Reading a minibinder interface through side-chain swaps

The target is bacterial NADH-quinone oxidoreductase subunit C.

Target sequence: MSFRIYNILADRFGKDTLLYFDDTLNPYIQVAPELIQTLCIFMRYNPALKFSFLFSLCGVDYPEKNQITMVYHLFSMKQKMLWVLKTSVRREHPELESIESVWKTAGWFEREIYDLLGVKFTNHSNMKRLLLPDGWVGHPLRKDYEEPLFYHDMETSRHRVS

Starting binder sequence: MDVVDIIVDKFNPKELISLIIFLAKLHEETGDPVVALLILAFNHYIRAGGKRKEKIRELLKKFYSEVTEEEKKEIEEFVELILKEQNQ

The predicted pose of the binder on its target:
Amino acid sequence: MSFRIYNILADRFGKDTLLYFDDTLNPYIQVAPELIQTLCIFMRYNPALKFSFLFSLCGVDYPEKNQITMVYHLFSMKQKMLWVLKTSVRREHPELESIESVWKTAGWFEREIYDLLGVKFTNHSNMKRLLLPDGWVGHPLRKDYEEPLFYHDMETSRHRVS
Amino acid sequence: MDVVDIIVDKFNPKELISLIIFLAKLHEETGDPVVALLILAFNHYIRAGGKRKEKIRELLKKFYSEVTEEEKKEIEEFVELILKEQNQ
Repeated sequence: MSFRIYNILADRFGKDTLLYFDDTLNPYIQVAPELIQTLCIFMRYNPALKFSFLFSLCGVDYPEKNQITMVYHLFSMKQKMLWVLKTSVRREHPELESIESVWKTAGWFEREIYDLLGVKFTNHSNMKRLLLPDGWVGHPLRKDYEEPLFYHDMETSRHRVS
Repeated sequence: MDVVDIIVDKFNPKELISLIIFLAKLHEETGDPVVALLILAFNHYIRAGGKRKEKIRELLKKFYSEVTEEEKKEIEEFVELILKEQNQ
């Protein structure tokens, strides 16, 4: 149950550090970027939680709010549950701690976000553009990321915040 | 038949998410960067519409051709499990 998991997190981190939104199709917690790595470590390794898999991480650009929001999609085999975390950084200096040390897949998502939106993930082991050996450089996924309107259909620029 | 075509033509969104979770587990076990690229591409596939899905299908095929034979066997076993569950 989503509220039970929130209570575990609130007991550990203090309820005033977490914003819980449970009236949506996918409940989520929003947290300050300074806490994201510590929260992720707790969610992966706490025996009652065991969110062992990060299966999606994307960045959402909100130019009118001057922020970029990272959206983390976690899965727990133990809880048989999907969970969403969100954190926002300022667009001028978009920087936060990498969670690559928590889930290996995070490193790949973070490189993609860096390539698309310029978010710097500190302490990332290999923070560079997402390039592949030989014929993989410049593949269509990268070209699509350079077209803001396409990514805007997930969280569209002129209309993705509304 | 191409495994990618089976996945994108026969899996519903919940089954695609299950596949992505399976691939995340496989990447944790192997560290293979090509599996990570499959994860990224499938994440984009779920969100894409129309002609974008067609472009991503071709990229998925290119990435899938580069995974190891052992990884292909594991992915094929997962796909067969999903197809069997569809027929229940």

All the structures and outcomes here come from computation, and none from an experiment.

Q: In the binder's third helix, N43 hydrogen-bonds to the target's S56 and the backbone of F55, while H44 hydrogen-bonds to the target's E112. A48, in a loop, has no lasting contact. Does N43Y/H44Y/A48V reduce the predicted affinity?

A: Yes, sharply. The variant finds no reliable binding position. Tyrosines may be too bulky for this polar patch, though no single swap can be blamed.

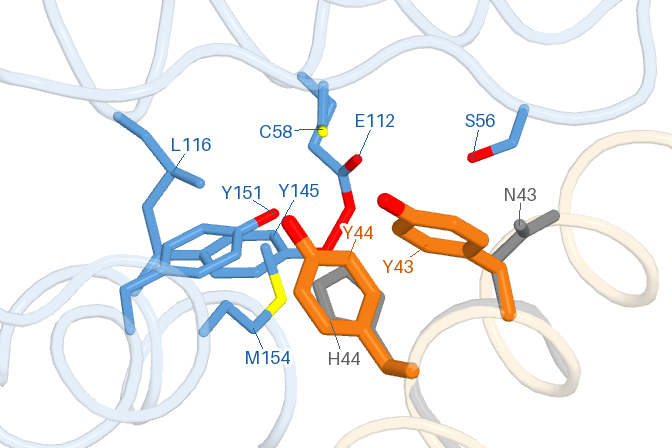
N43Y and H44Y on the earlier design's pose near target S56, E112 and Y145, with old side chains gray, new ones orange and target residues blue. The close-ups each come from a single predicted structure, whose polar contacts are dashed; the text counts only contacts that most of the models share.

Q: Binder I20 rests on target F55, L40 on W108 and F109, and L59 on L141. Is I20V/L40V/L59A worth synthesizing for tighter binding?

A: No, it is predicted to bind worse. V20 keeps F55, V40 reaches F109 but not W108, and A59 meets target W136, which binder F63 leaves. Shrinking these side chains together probably leaves the aromatic surface less well covered.

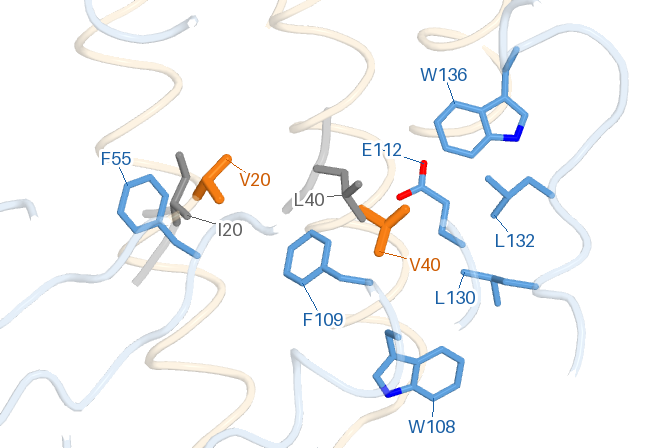
L40V and I20V, with target F55, W108 and F109.

Q: Binder A24, in the second helix, lies against target F53, and N43 and H44 make the hydrogen bonds described above. Is A24S/N43G/H44T a predicted upgrade over the best design so far?

A: No, it is a large downgrade, with no dependable docked structure. Glycine cannot make asparagine's side-chain hydrogen bonds, and threonine may not reach E112, but their effects cannot be separated from that of A24S.

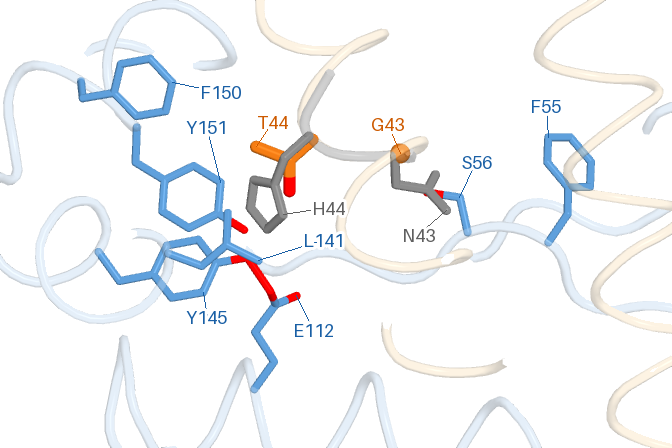
H44T and N43G on the earlier design's pose, near target F55, S56 and E112.

Q: L59, in the binder's fourth helix, touches target L141. Does L59V alone favour binding or disfavour it?

A: The prediction favours it, and the swap is carried forward. The binder shifts, and V59 settles against target W136. A shorter hydrophobic side chain may suit that ring. Alanine reached it too, but its two companion swaps obscure the comparison.

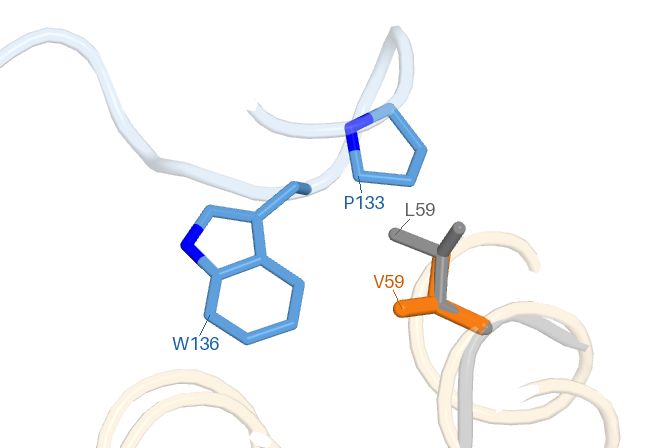
L59V near target P133 and W136, with the old binder laid onto the new pose.

Q: Binder P13 has no regular partner, I17 contacts target F55, and P33 contacts W108. Does P13F/I17L/P33W lower the computed affinity?

A: Yes, greatly. The binder moves, although L17 and W33 keep the same partners and F13 gains target F150. These contacts do not explain the loss.

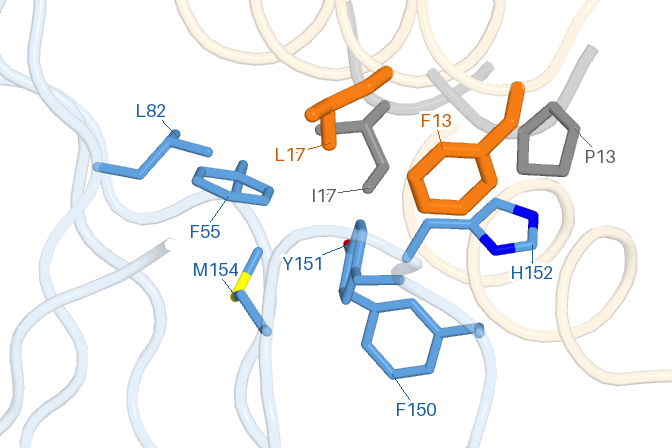
I17L and P13F, with target F55 and F150.

Q: G31 sits in a binder loop without steadily touching the target. Is G31D worth making if the goal is tighter binding?

A: Probably not, as predicted binding looks about the same. D31 only grazes target K104, and in the shifted pose binder H27 hydrogen-bonds to target W108. The new charge may be too peripheral to matter, and G31 stays.

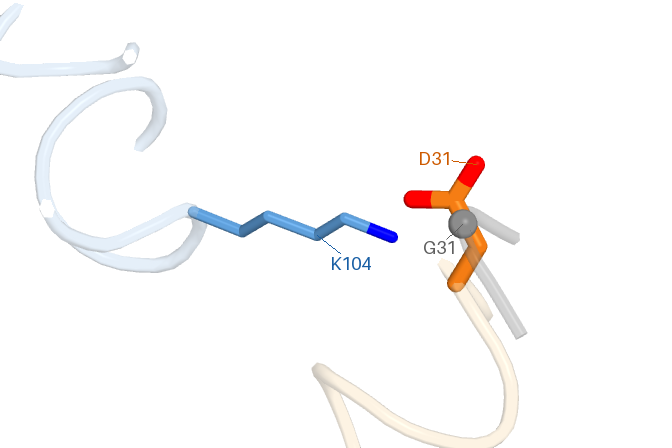
G31D beside target K104.

Q: E28, in the binder's second helix, forms a salt bridge with target R44 and lies against K104, hydrogen-bonding to its backbone. Is E28R an upgrade for modelled binding?

A: No, it is a severe downgrade. R28 holds no lasting contact and the binder shifts, parting its I21 from target F55 and its K25 from F53. Reversing the charge next to R44 and K104 likely turns attraction into repulsion.

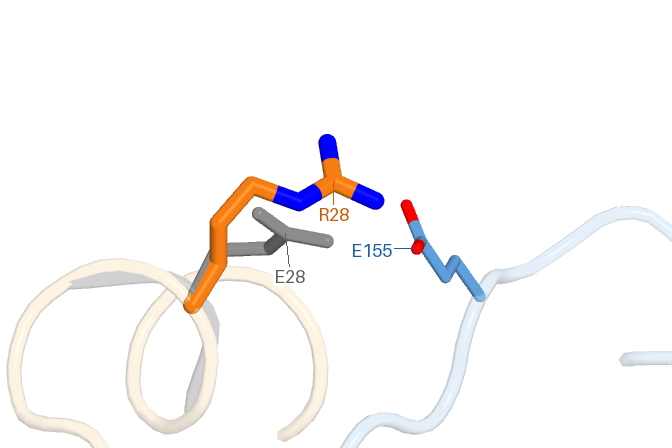
E28R with target E155, the old binder laid onto the new pose.

Q: Its neighbour on the binder, H27, leans on target K104 and T105. Does H27L favour binding or disfavour it?

A: It is predicted to favour it, and joins L59V in the best design so far. L27 keeps both partners, while a shift brings binder P33 and V34 to target R158 and binder L37 to S157. Leucine may fit the nonpolar parts of lysine and threonine better than histidine does, and the added contacts may also help.

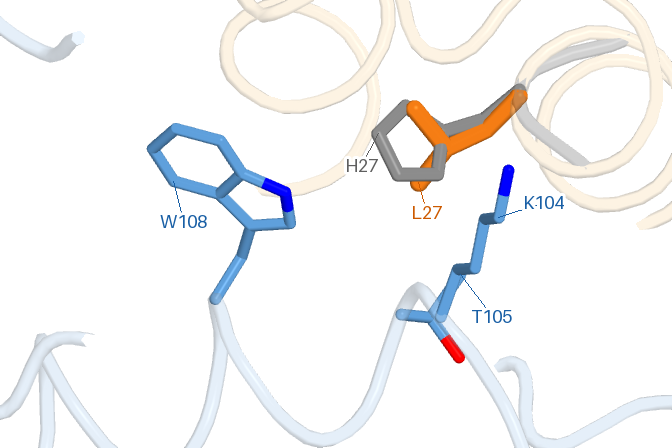
H27L near target K104, T105 and W108, with the old binder laid onto the new pose.

Q: A41, in the binder's third helix, just brushes target W136. Does A41G reduce the expected affinity?

A: Yes, it does. G41 loses that touch, binder P33 leaves target R158, and binder E66 loses its hydrogen bonds to target S157. Glycine may loosen the helix, which could account for losses so far from the swap.

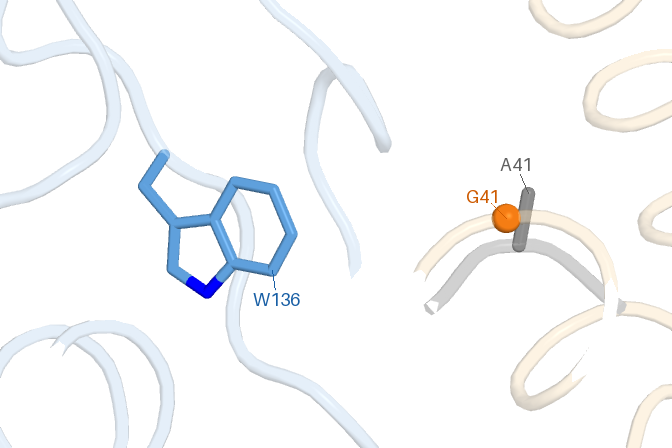
A41G beside target W136.

Q: Binder I21 nestles among target F53, F55 and F75, and binder K55 skims target G135. Binder E66 touches target T156 and hydrogen-bonds to S157 and R158. Is I21D/K55L/E66F worth synthesizing?

A: No, it is expected to bind far worse, and no convincing complex emerges. Burying aspartate among phenylalanines is probably costly, and F66 cannot make side-chain hydrogen bonds, but none of these swaps is tested alone.

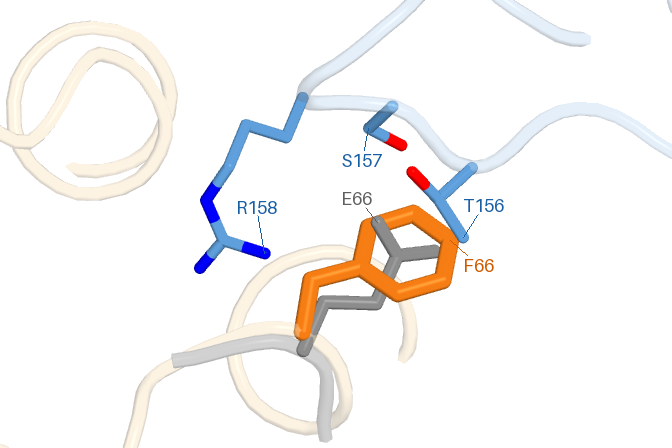
E66F on the earlier design's pose, near target T156, S157 and R158.

Q: F63, in the binder's fourth helix, now rests against target P133 and S157. Is F63M a predicted upgrade over the best design so far?

A: No, it is a downgrade. M63 touches target P133 and W136, and binder L37 gains W108. However, the pose changes, and target R158 loses its salt bridge with binder D32 and its contacts with P33 and V34. The rigid ring may help position the binder toward R158.

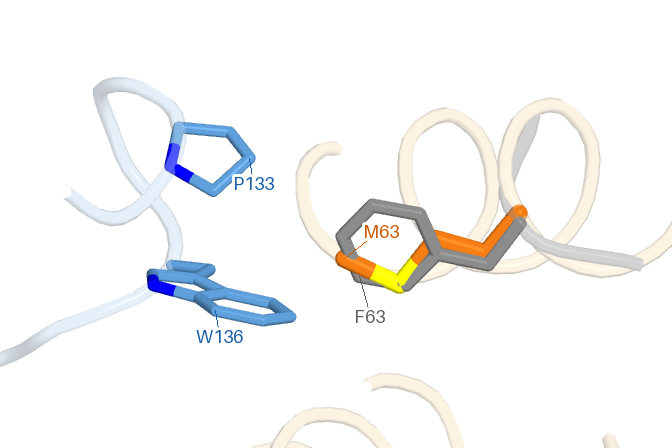
F63M near target P133 and W136, with the old binder laid onto the new pose.

Q: Binder K25 lies along target F53, A36 sits against W108, and L38 has no consistent target contact. Does K25W/A36G/L38M favour binding or disfavour it?

A: The computation favours it, and all three swaps are kept. W25 stays on F53, G36 scarcely reaches W108, and M38 remains off the interface, while binder L40 gains contact with W108. Tryptophan may cover F53 better, and glycine may let the helix approach W108, but the credit belongs to the set.

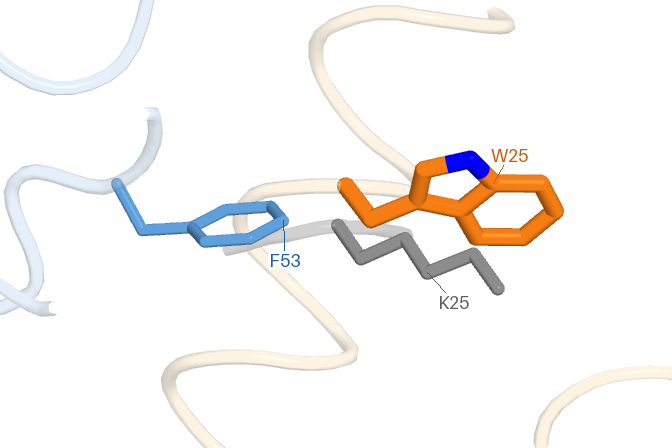
K25W beside target F53.

Q: Binder H44 hydrogen-bonds to target E112 and now also touches V137. Does H44N weaken predicted binding?

A: No, it leaves it about as it is, so H44 stays. N44 keeps the bond to E112 and trades V137 for W136, while binder V59 picks up target P133. A hydrogen-bond donor of suitable size seems to matter more here than the ring.

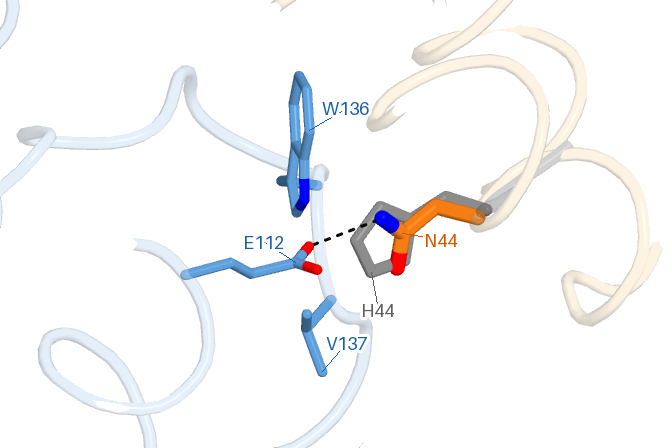
H44N with target E112, W136 and V137.

Q: In the binder's loops, D32 forms a salt bridge with target R158, and V67 lightly touches the same residue. Binder L37 lies on target W108. Is D32R/L37A/V67L worth making for tighter binding?

A: No, the prediction is much worse. The binder shifts, R32 and L67 have no stable contacts, and A37 hardly reaches W108. The lost charge pair and the thinner hydrophobic contact are both plausible causes.

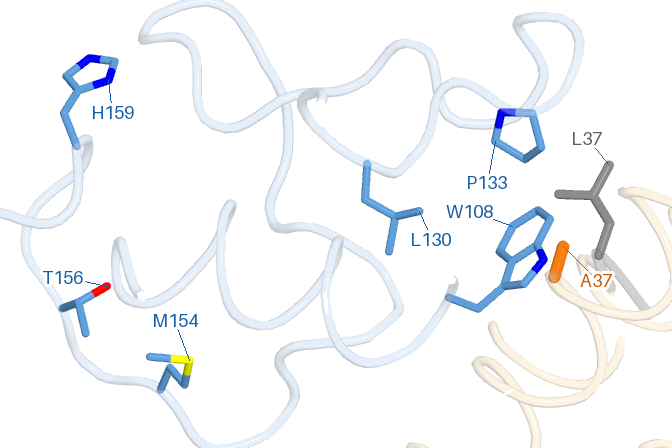
L37A with target W108, L130 and P133 among the surrounding residues.

Q: Binder A24 now makes only glancing contact with target F53, L54 and T105. Is A24L an upgrade for predicted binding?

A: No, it is a steep downgrade, and the binder cannot be placed with confidence. Light contact need not mean spare room: leucine probably holds the second helix off the target.

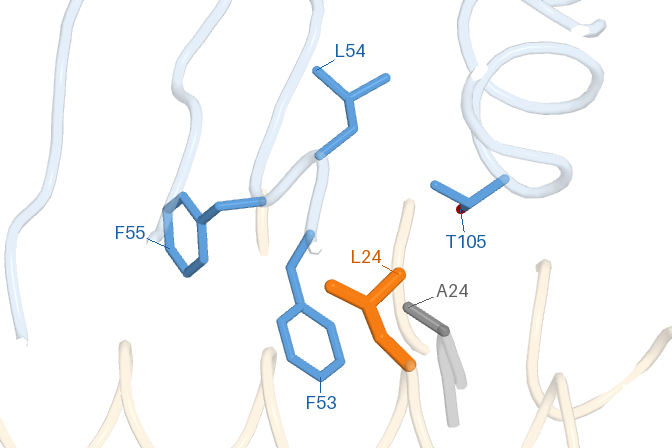
A24L with target F53, L54, F55 and T105.

Q: Starting again from alanine beside target F53, L54 and T105, does A24Y favour binding or disfavour it?

A: It strongly disfavours predicted binding, again with no trustworthy pose. Aliphatic and aromatic bulk fare alike, which suggests a tight space. Even serine appears only in a variant that lost its pose, although other swaps accompanied it.

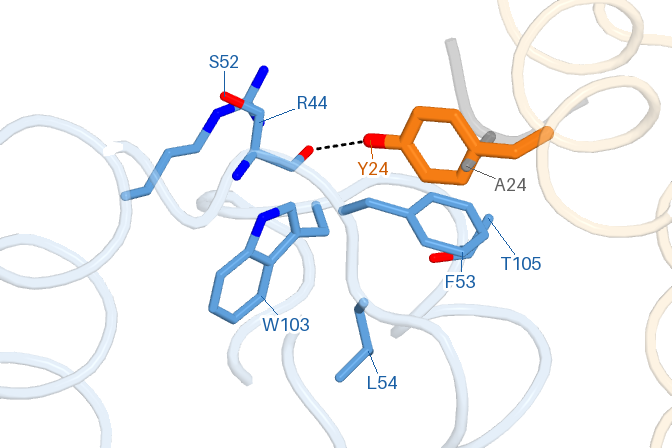
A24Y with target R44, F53, L54, W103 and T105.

The best design overall carries K25W/H27L/A36G/L38M/L59V. It is predicted to bind far better than the starting design, with a confidently modelled interface.

Final binder sequence: MDVVDIIVDKFNPKELISLIIFLAWLLEETGDPVVGLMILAFNHYIRAGGKRKEKIREVLKKFYSEVTEEEKKEIEEFVELILKEQNQ

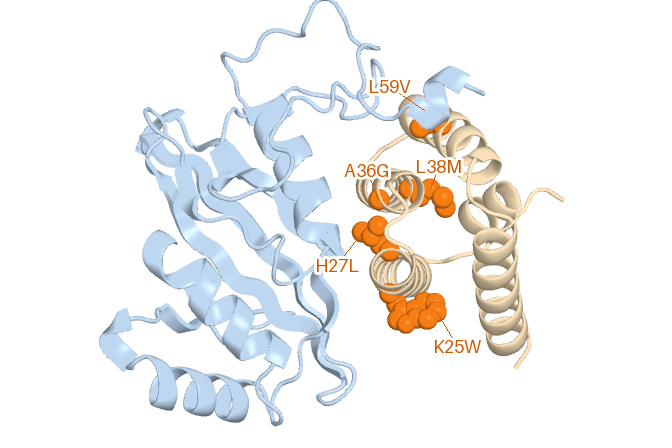
The whole final complex, with the target pale blue, the binder pale orange and side chains that differ from the start as orange spheres.

The predictions favour hydrophobic cover for this target's aromatic residues. Binder I17, I20, I21 and W25 cover the patch formed by target F53, F55 and F75. Binder P33, L37, I39 and L40 cover target W108 and F109, and binder A41, V59 and F63 meet target W136. Single swaps support valine over leucine at binder position 59, phenylalanine over methionine at 63, and leucine over histidine at 27, against target K104 and T105.

They also favour matched polar partners: acidic binder residues at 28 and 32 facing target R44 and R158, asparagine at 43 for target S56 and the F55 backbone, and histidine or asparagine at 44 for target E112. Of these, only positions 28 and 44 are tested alone.

The predictions argue against bulk at binder position 24, a positive charge at 28 and glycine at 41. Less certainly, because the swaps come in groups, they discourage a charge at 21, arginine at 32, smaller side chains at 37 and 40, and replacing the polar pair at 43 and 44 with much larger or smaller residues.